The target is an MIP18 family-like domain-containing protein from Alphaproteobacteria.

Target sequence: MTEQAPPLEGTPLIAPSSTEHPLYDSVVEACRSVYDPEIPVNIYDLGLVYTIRIDDEGAVDVTMTLTAPGCPVAGEMPGWVAAAIEPLPGVKQVDVDLTWEPQWGMEMMSDEARLELGFM

Starting nanobody binder, numbered sequentially: QVQLQESGGGLVQPGGSLRLSCAASGSISSLYQMGWYRQAPGKQREPVAISFPRGDTAYAEPVKGRFTISRDNAQNKVYLQMNSLKPEDTAVYYCWLLQPGSPSPSWGQGTQVTVSS

Structure prediction before any mutation:
Amino acid sequence: MTEQAPPLEGTPLIAPSSTEHPLYDSVVEACRSVYDPEIPVNIYDLGLVYTIRIDDEGAVDVTMTLTAPGCPVAGEMPGWVAAAIEPLPGVKQVDVDLTWEPQWGMEMMSDEARLELGFM
Amino acid sequence: QVQLQESGGGLVQPGGSLRLSCAASGSISSLYQMGWYRQAPGKQREPVAISFPRGDTAYAEPVKGRFTISRDNAQNKVYLQMNSLKPEDTAVYYCWLLQPGSPSPSWGQGTQVTVSS
Repeated sequence: MTEQAPPLEGTPLIAPSSTEHPLYDSVVEACRSVYDPEIPVNIYDLGLVYTIRIDDEGAVDVTMTLTAPGCPVAGEMPGWVAAAIEPLPGVKQVDVDLTWEPQWGMEMMSDEARLELGFM
Repeated sequence: QVQLQESGGGLVQPGGSLRLSCAASGSISSLYQMGWYRQAPGKQREPVAISFPRGDTAYAEPVKGRFTISRDNAQNKVYLQMNSLKPEDTAVYYCWLLQPGSPSPSWGQGTQVTVSS
């Protein structure tokens, strides 16, 4: 059993993701087309995407969170992400789940997001 | 709501080229994800190409190296350059775009491409 915390620098992968799958980079780019309504940075670079799992048949499962509790788009954001991933060649099914564990923090942002926001 | 209209389809011989064009009724933002689908007779609609807001592209395996997607946001157009066409490319081609914060894309009407000798 491995108890090691997932790496957070640059990209917050809290649980295993399918980083070697041929579709992984395209799914990441699709996630980068989705923006937080209050912070002008895409949700992937903000560290809001926790896991991306892709099976051999092209089923994509994404787990994500939001920057603030009670965000008014909490019910809508997973649909926005699914709509961005569905048209990718090779994708057969998309499920996007919202989770509040672990709680998001600023340390989860990528270096690109920190630069965009002036090293906040 | 953005309306999309494809053009540039037609009959072409194997090995030929066509350039599909898609005109949008409103401004195309650099933030939009855009792409092309096709539907061959008796088959389900399938993705062909996608253009991401950050400039990367992705293509279905059968068209890699032969098709190129591009866009002109200033003229509100999306293009699909199709080279080395094969009979298997015969289909109705649809353009689409996805606005950030939308649960579904806007679709065009489709343009027929027929590759036959």

All structures, and all gains, losses and neutral effects, are computed estimates rather than measurements.

Problem: Should we expect the binder substitutions Leu98 to Trp and Pro103 to Asp to change predicted binding?

Solution: Yes, much for the worse. In the binder's CDR3 loop, Leu98 rests against target Ala83 and Ala84, while Pro103 grazes the surface nearby. The variant has no reliable pose, perhaps because tryptophan crowds this close fit. The starting design stays.

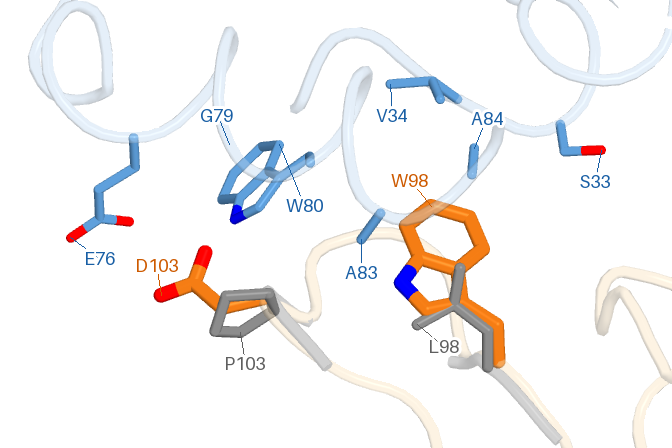
Leu98 to Trp and Pro103 to Asp near target Trp80, Ala83 and Ala84, with old side chains gray, new ones orange and target residues blue. Dashes in these pictures mark polar contacts in a single prediction; some don't hold up in repeat predictions, and the text doesn't count them.

Problem: What is the expected outcome of Arg54 to Gln, Leu98 to Trp and Ser102 to Val?

Solution: Binding is likely much impaired, again without a dependable pose. Glutamine cannot reproduce the salt bridge from CDR2's Arg54 to target Glu29, and Ser102 has little contact to lose. Trp98 is common to both rejected variants, making it a suspect.

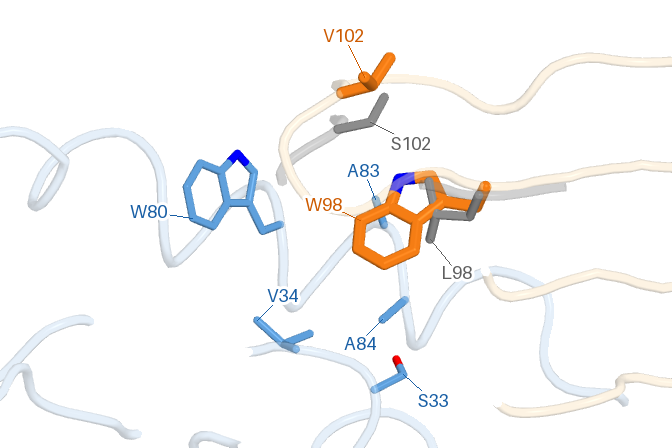
Leu98 to Trp and Ser102 to Val near target Trp80, Ala83 and Ala84.

Problem: Will Tyr59 to Phe and Pro100 to Thr let the binder engage more strongly?

Solution: Yes, according to the prediction. Pro100 only brushes target Ser33, whereas threonine hydrogen-bonds to the backbone of target Ser33 and Tyr35 and packs against Tyr35 and Trp80. Position 59 remains marginal, so threonine probably explains the gain, despite binder Gly101 losing its hydrogen bond to target Trp80. Both substitutions carry forward.

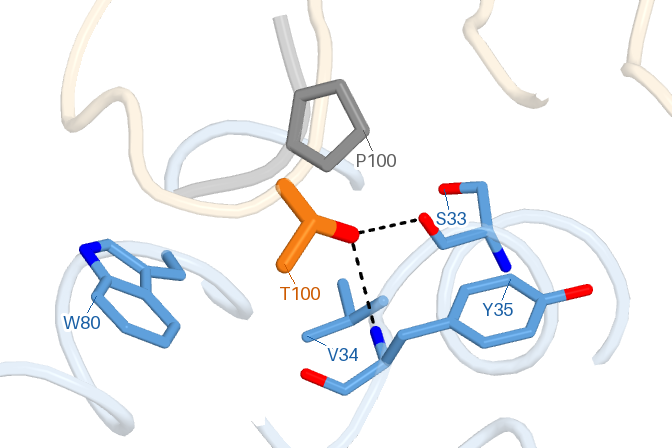
Pro100 to Thr beside target Ser33, Tyr35 and Trp80.

Problem: Following Gln33 to Tyr and Ile50 to Val, how does the binder compare with the best design so far?

Solution: It is predicted to bind far worse and is dropped. CDR1's Gln33 hydrogen-bonds to target Ser33 and the Ala84 backbone, while Ile50 covers target Pro87, Leu88 and Pro89. No trustworthy pose emerges; tyrosine may be too bulky for glutamine's place.

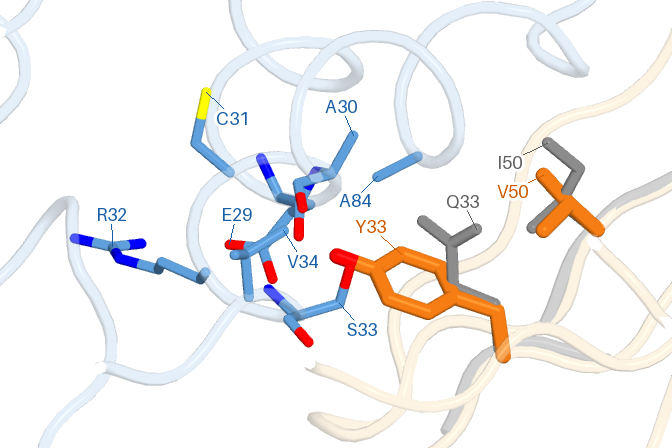
Gln33 to Tyr and Ile50 to Val, overlaid on the earlier design's pose, near target Ala30, Ser33 and Ala84.

Problem: Do Gln33 to Met and Thr100 to Pro reduce the binder's affinity?

Solution: Yes, predicted affinity falls sharply, leaving the pose uncertain. Methionine lacks glutamine's amide and proline lacks threonine's hydroxyl. Giving up both sets of hydrogen bonds around target Ser33 may be too costly, and neither substitution is kept.

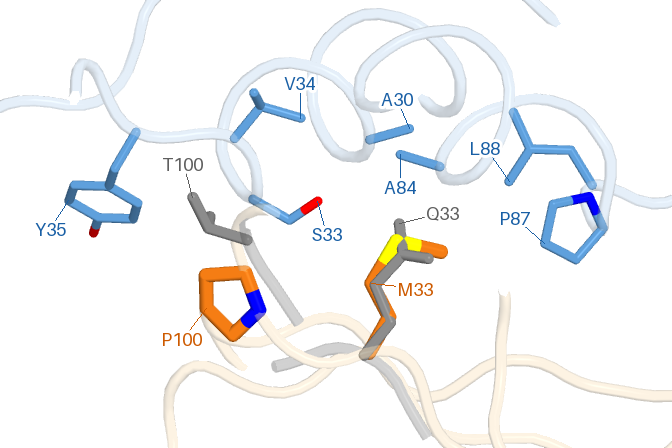
Gln33 to Met and Thr100 to Pro near target Ser33, Tyr35 and Ala84.

Problem: Should we expect Pro53 to Ala, Ser102 to Gly and Pro103 to Leu to change predicted binding?

Solution: Yes, for the worse, so they are discarded. Ala53 still meets target Ser33 and positions 102 and 103 remain peripheral, but binder Ile50 loses target Pro87 and Pro89. Removing two prolines and adding glycine may loosen the loops.

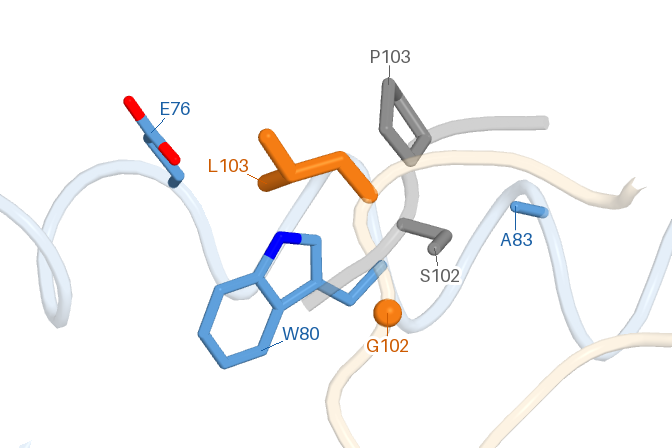
Pro103 to Leu and Ser102 to Gly near target Glu76, Trp80 and Ala83.

Problem: What is the expected outcome of Asp56 to Arg and Trp96 to Leu?

Solution: Binding is likely much weaker, with no settled pose, and the variant is dropped. Asp56 lies beside the like-charged target Glu29, so arginine looks suitable there. However, Trp96 packs against target Pro87, and losing that broad ring may outweigh any benefit.

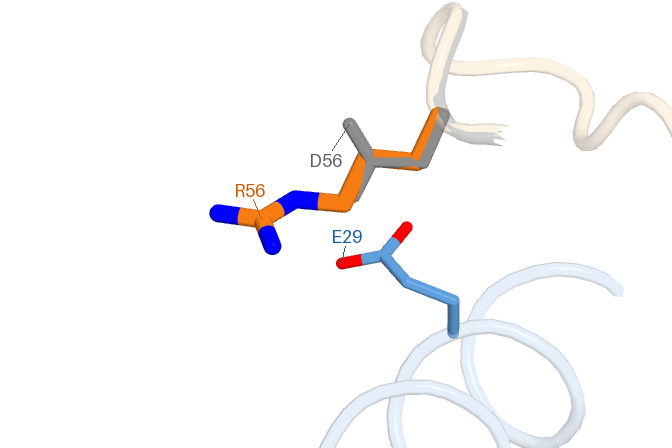
Asp56 to Arg beside target Glu29.

Problem: Will Phe59 to Tyr and Pro103 to Leu strengthen engagement?

Solution: No, predicted binding is about the same. Either ring at 59 only skims target Pro89, and Leu103 firms up a light contact with target Gly79. Both positions appear peripheral, and the best design so far stands.

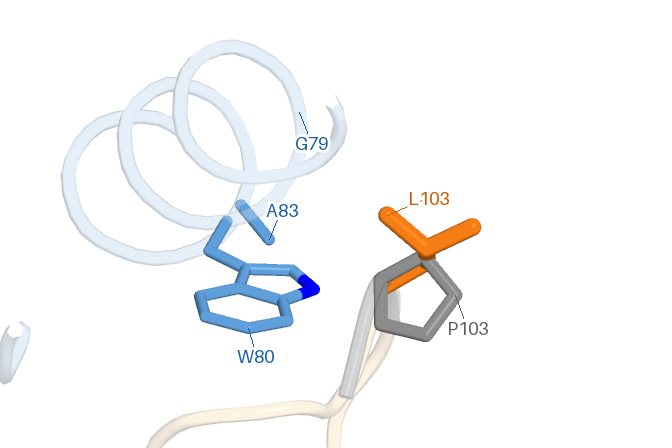
Pro103 to Leu near target Gly79, Trp80 and Ala83.

Problem: Following Ile50 to Tyr and Phe52 to Leu, how does the binder compare?

Solution: Modelled binding is far worse, with no credible pose, so neither is retained. These CDR2 residues share target Leu88, and Phe52 also spans target Ser26, Glu29 and Ala30. Enlarging one while shrinking the other probably spoils their joint fit.

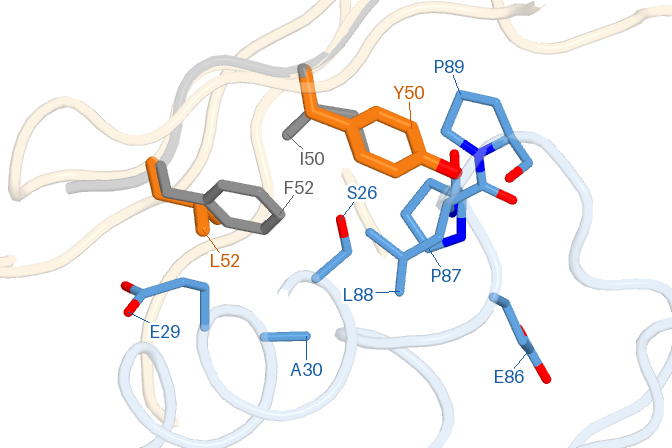
Phe52 to Leu and Ile50 to Tyr, overlaid on the earlier design's pose, near target Ala30, Pro87 and Leu88.

Problem: Do Gln33 to Met, Asp56 to His and Gly101 to Arg reduce affinity?

Solution: No, predicted affinity rises, and all three carry forward. Met33 gives up glutamine's hydrogen bonds but packs against target Ala30, Ser33 and Ala84. His56 keeps contact with target Glu29 without the charge repulsion. Where glycine hardly reaches the target, Arg101 hydrogen-bonds to its Asp36 backbone and lies against Pro37 and Trp80. Their individual contributions are unresolved.

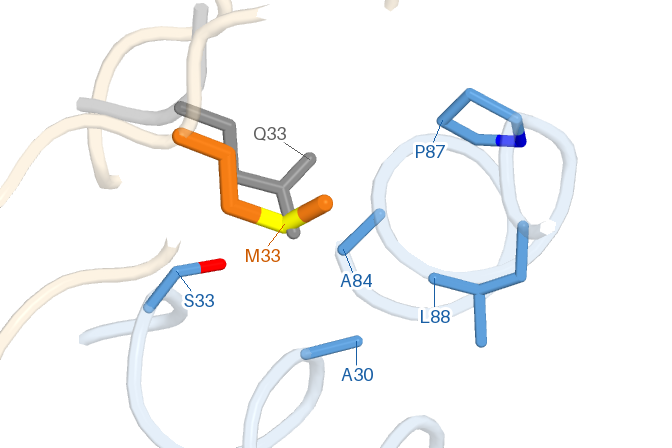
Gln33 to Met among target Ala30, Ser33 and Ala84.

Problem: Should we expect Leu31 to Val and Ala58 to Glu to change predicted binding?

Solution: Yes, for the better, and both are adopted. Val31 preserves CDR1's contact with target Tyr35. Ala58 scarcely reaches target Ser26, but glutamate hydrogen-bonds to it and packs against target Leu23 and Pro89. Binder His56 also gains a hydrogen bond to Ser26, so this polar cluster plausibly explains the improvement.

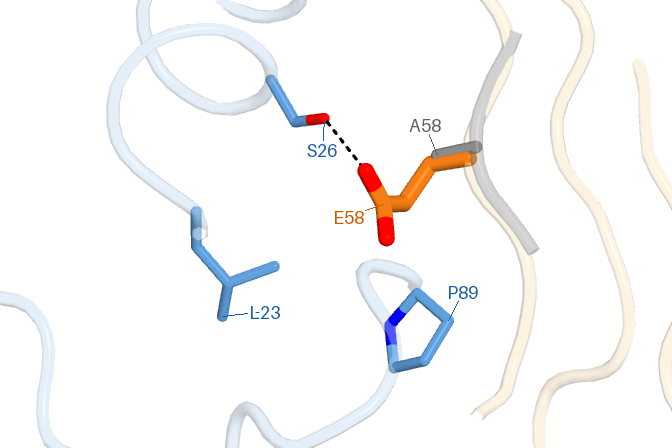
Ala58 to Glu beside target Leu23, Ser26 and Pro89.

Problem: What is the expected outcome of Phe59 to Trp and Pro103 to Phe?

Solution: Binding is likely much impaired, and the variant, lacking a reliable pose, is rejected. Phe59 skims target Pro89, and Pro103 now packs against target Trp80. Even these edge positions may lack room for larger rings.

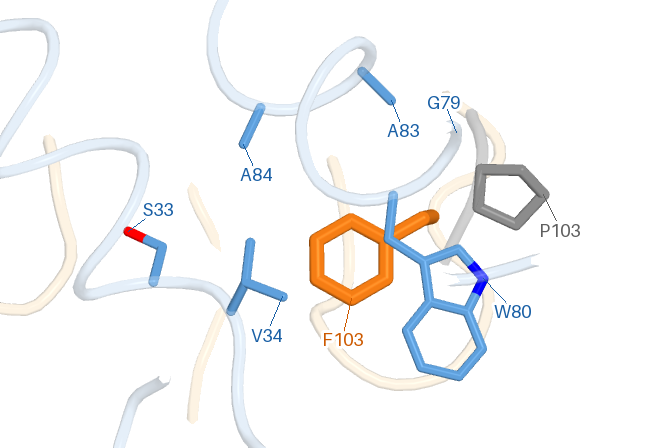
Pro103 to Phe near target Gly79, Trp80 and Ala83.

Problem: Will Ile50 to Val, Phe59 to Ser and Pro103 to Leu strengthen engagement?

Solution: No, modelled binding is comparable, so the best design so far stays. Val50 keeps target Leu88 but loses Pro87, Ser59 remains marginal, and Leu103 packs against target Gly79 as well as Trp80. Valine's acceptability here points toward Tyr33 as the trouble in their earlier pairing.

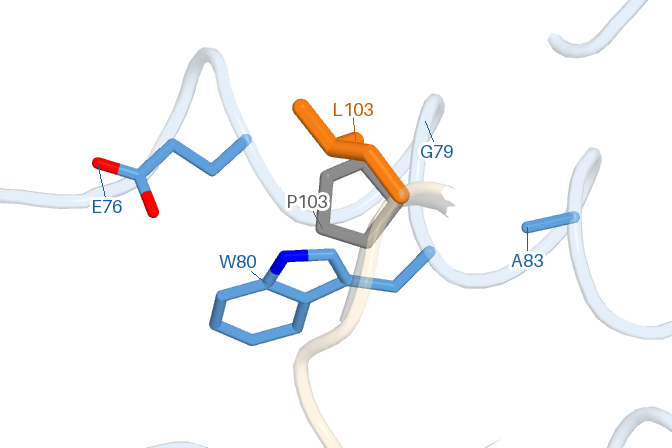
Pro103 to Leu beside target Gly79 and Trp80.

Problem: Following Phe52 to Leu, Pro53 to Ile and Thr100 to Ser, how does the binder compare?

Solution: It is expected to bind far worse and is set aside. Leu52 retains target Glu29 but loses Ser26, Ala30 and Leu88, while Ile53 still meets target Ser33. Ser100 loses threonine's hydrogen bonds despite having a hydroxyl, suggesting that threonine's methyl group helps position it.

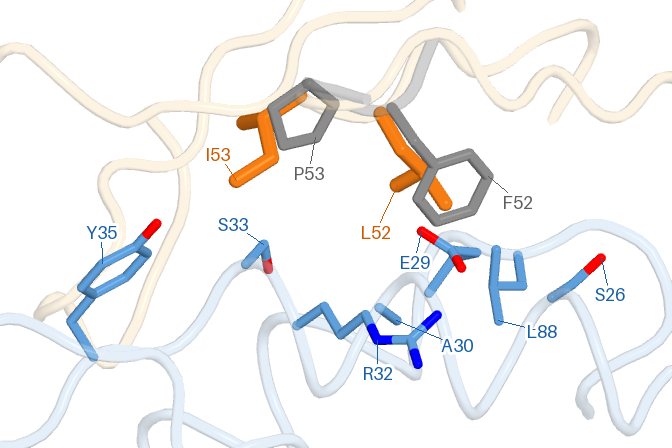
Phe52 to Leu and Pro53 to Ile near target Glu29, Ala30, Ser33 and Leu88.

Problem: Do Val31 to Tyr, Met33 to Leu and Arg101 to Phe reduce affinity?

Solution: Yes, computed affinity drops steeply and no convincing pose remains, so none is kept. Phenylalanine cannot supply arginine's hydrogen bond to target Asp36. Tyrosine may also crowd target Tyr35, and branched leucine may fit between target Ser33 and Ala84 less well than methionine.

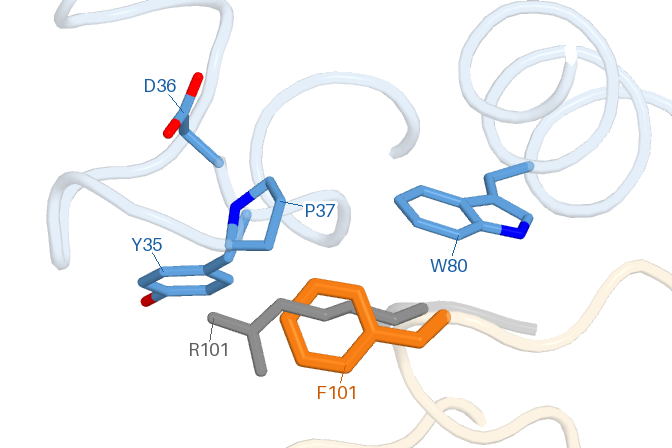
Arg101 to Phe near target Asp36, Pro37 and Trp80.

Problem: Should we expect His56 to Asp and Arg101 to Gly to change predicted binding?

Solution: Yes, much for the worse. Asp56 loses the hydrogen bond to target Ser26 and restores repulsion with Glu29, while Gly101 abandons target Asp36 and Pro37. His56 and Arg101 stay, and evidently matter as a pair, though either could dominate.

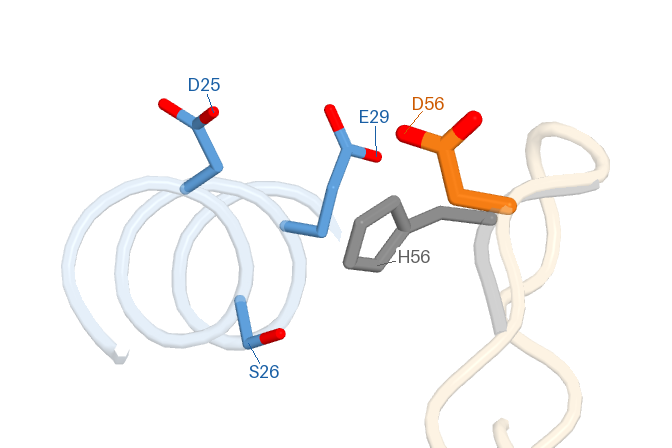
His56 to Asp near target Ser26 and Glu29.

Problem: What is the expected outcome of Phe52 to Tyr and Ser102 to Gln?

Solution: Binding is likely far weaker, and both are discarded. Position 102 stays peripheral, but Tyr52 and binder His56 both lose target Ser26, and binder Pro103 loses target Trp80. The added hydroxyl may disturb the cluster around Ser26.

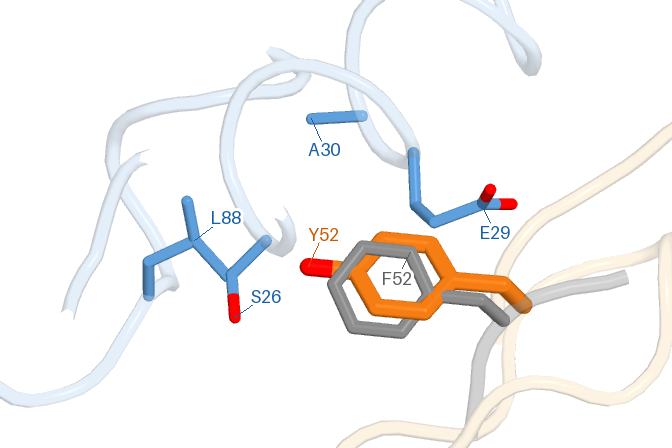
Phe52 to Tyr near target Ser26, Glu29, Ala30 and Leu88.

Problem: Will Ile50 to Leu, Phe52 to Trp and Arg54 to Gly strengthen engagement?

Solution: No, predicted binding is much weaker, with no dependable pose, so the variant is dropped. Leucine and tryptophan reshape the surface meeting target Leu88, possibly crowding it. Glycine removes Arg54's like-charge pairing with target Arg32, but also its packing there.

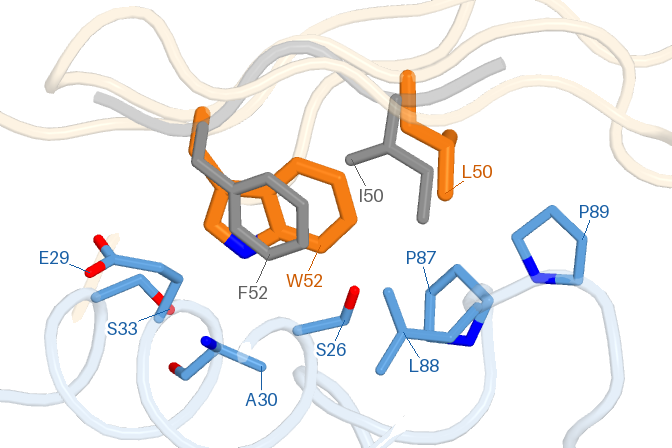
Phe52 to Trp and Ile50 to Leu near target Ala30, Pro87 and Leu88.

Problem: Following Phe52 to Arg and Arg101 to Met, how does the binder compare?

Solution: Modelled binding is far worse, the pose is unresolved, and neither is kept. Arg52 could complement target Glu29, but brings charge toward nonpolar Ala30 and Leu88. Methionine cannot reproduce Arg101's hydrogen bond to target Asp36.

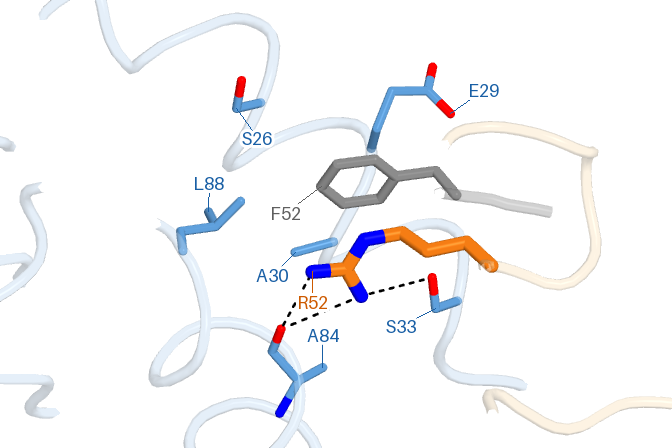
Phe52 to Arg near target Glu29, Ala30 and Leu88.

The best design overall carries Val31, Met33, His56, Glu58, Phe59, Thr100 and Arg101, and is predicted to bind far better than the starting nanobody, with a confidently modelled interface.

Final sequence: QVQLQESGGGLVQPGGSLRLSCAASGSISSVYMMGWYRQAPGKQREPVAISFPRGHTEFAEPVKGRFTISRDNAQNKVYLQMNSLKPEDTAVYYCWLLQTRSPSPSWGQGTQVTVSS

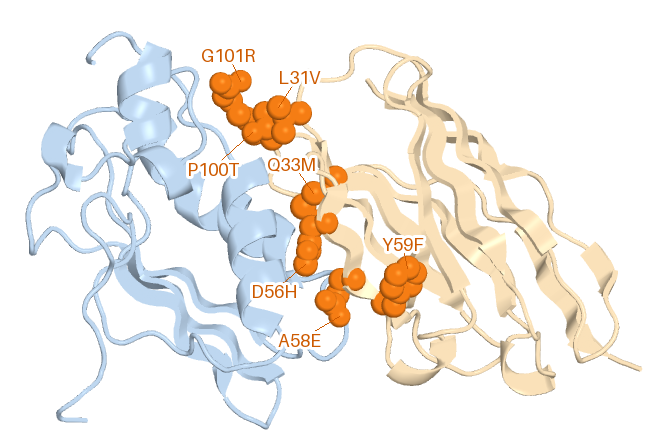
The final complex, with the target pale blue, the binder pale orange and side chains that differ from the start as orange spheres.

The predictions favor a closely fitted nonpolar core: binder Phe52 over target Ala30 and Leu88, Ile50 or valine beside Leu88, Trp96 on Pro87, and Met33 and Leu98 against Ala84. Around it they favor hydrogen-bonding side chains, with binder His56 and Glu58 reaching target Ser26, and Thr100 and Arg101 reaching the target backbone from Ser33 to Asp36. Binder positions 59 and 103 accept some variation.

Since every variant combines substitutions, individual cautions remain inferences. The predictions argue against replacing binder Phe52, placing acidic Asp56 beside target Glu29, stripping hydrogen bonds from binder positions 100 and 101, and introducing bulky rings at binder positions 33, 50, 98 or 103.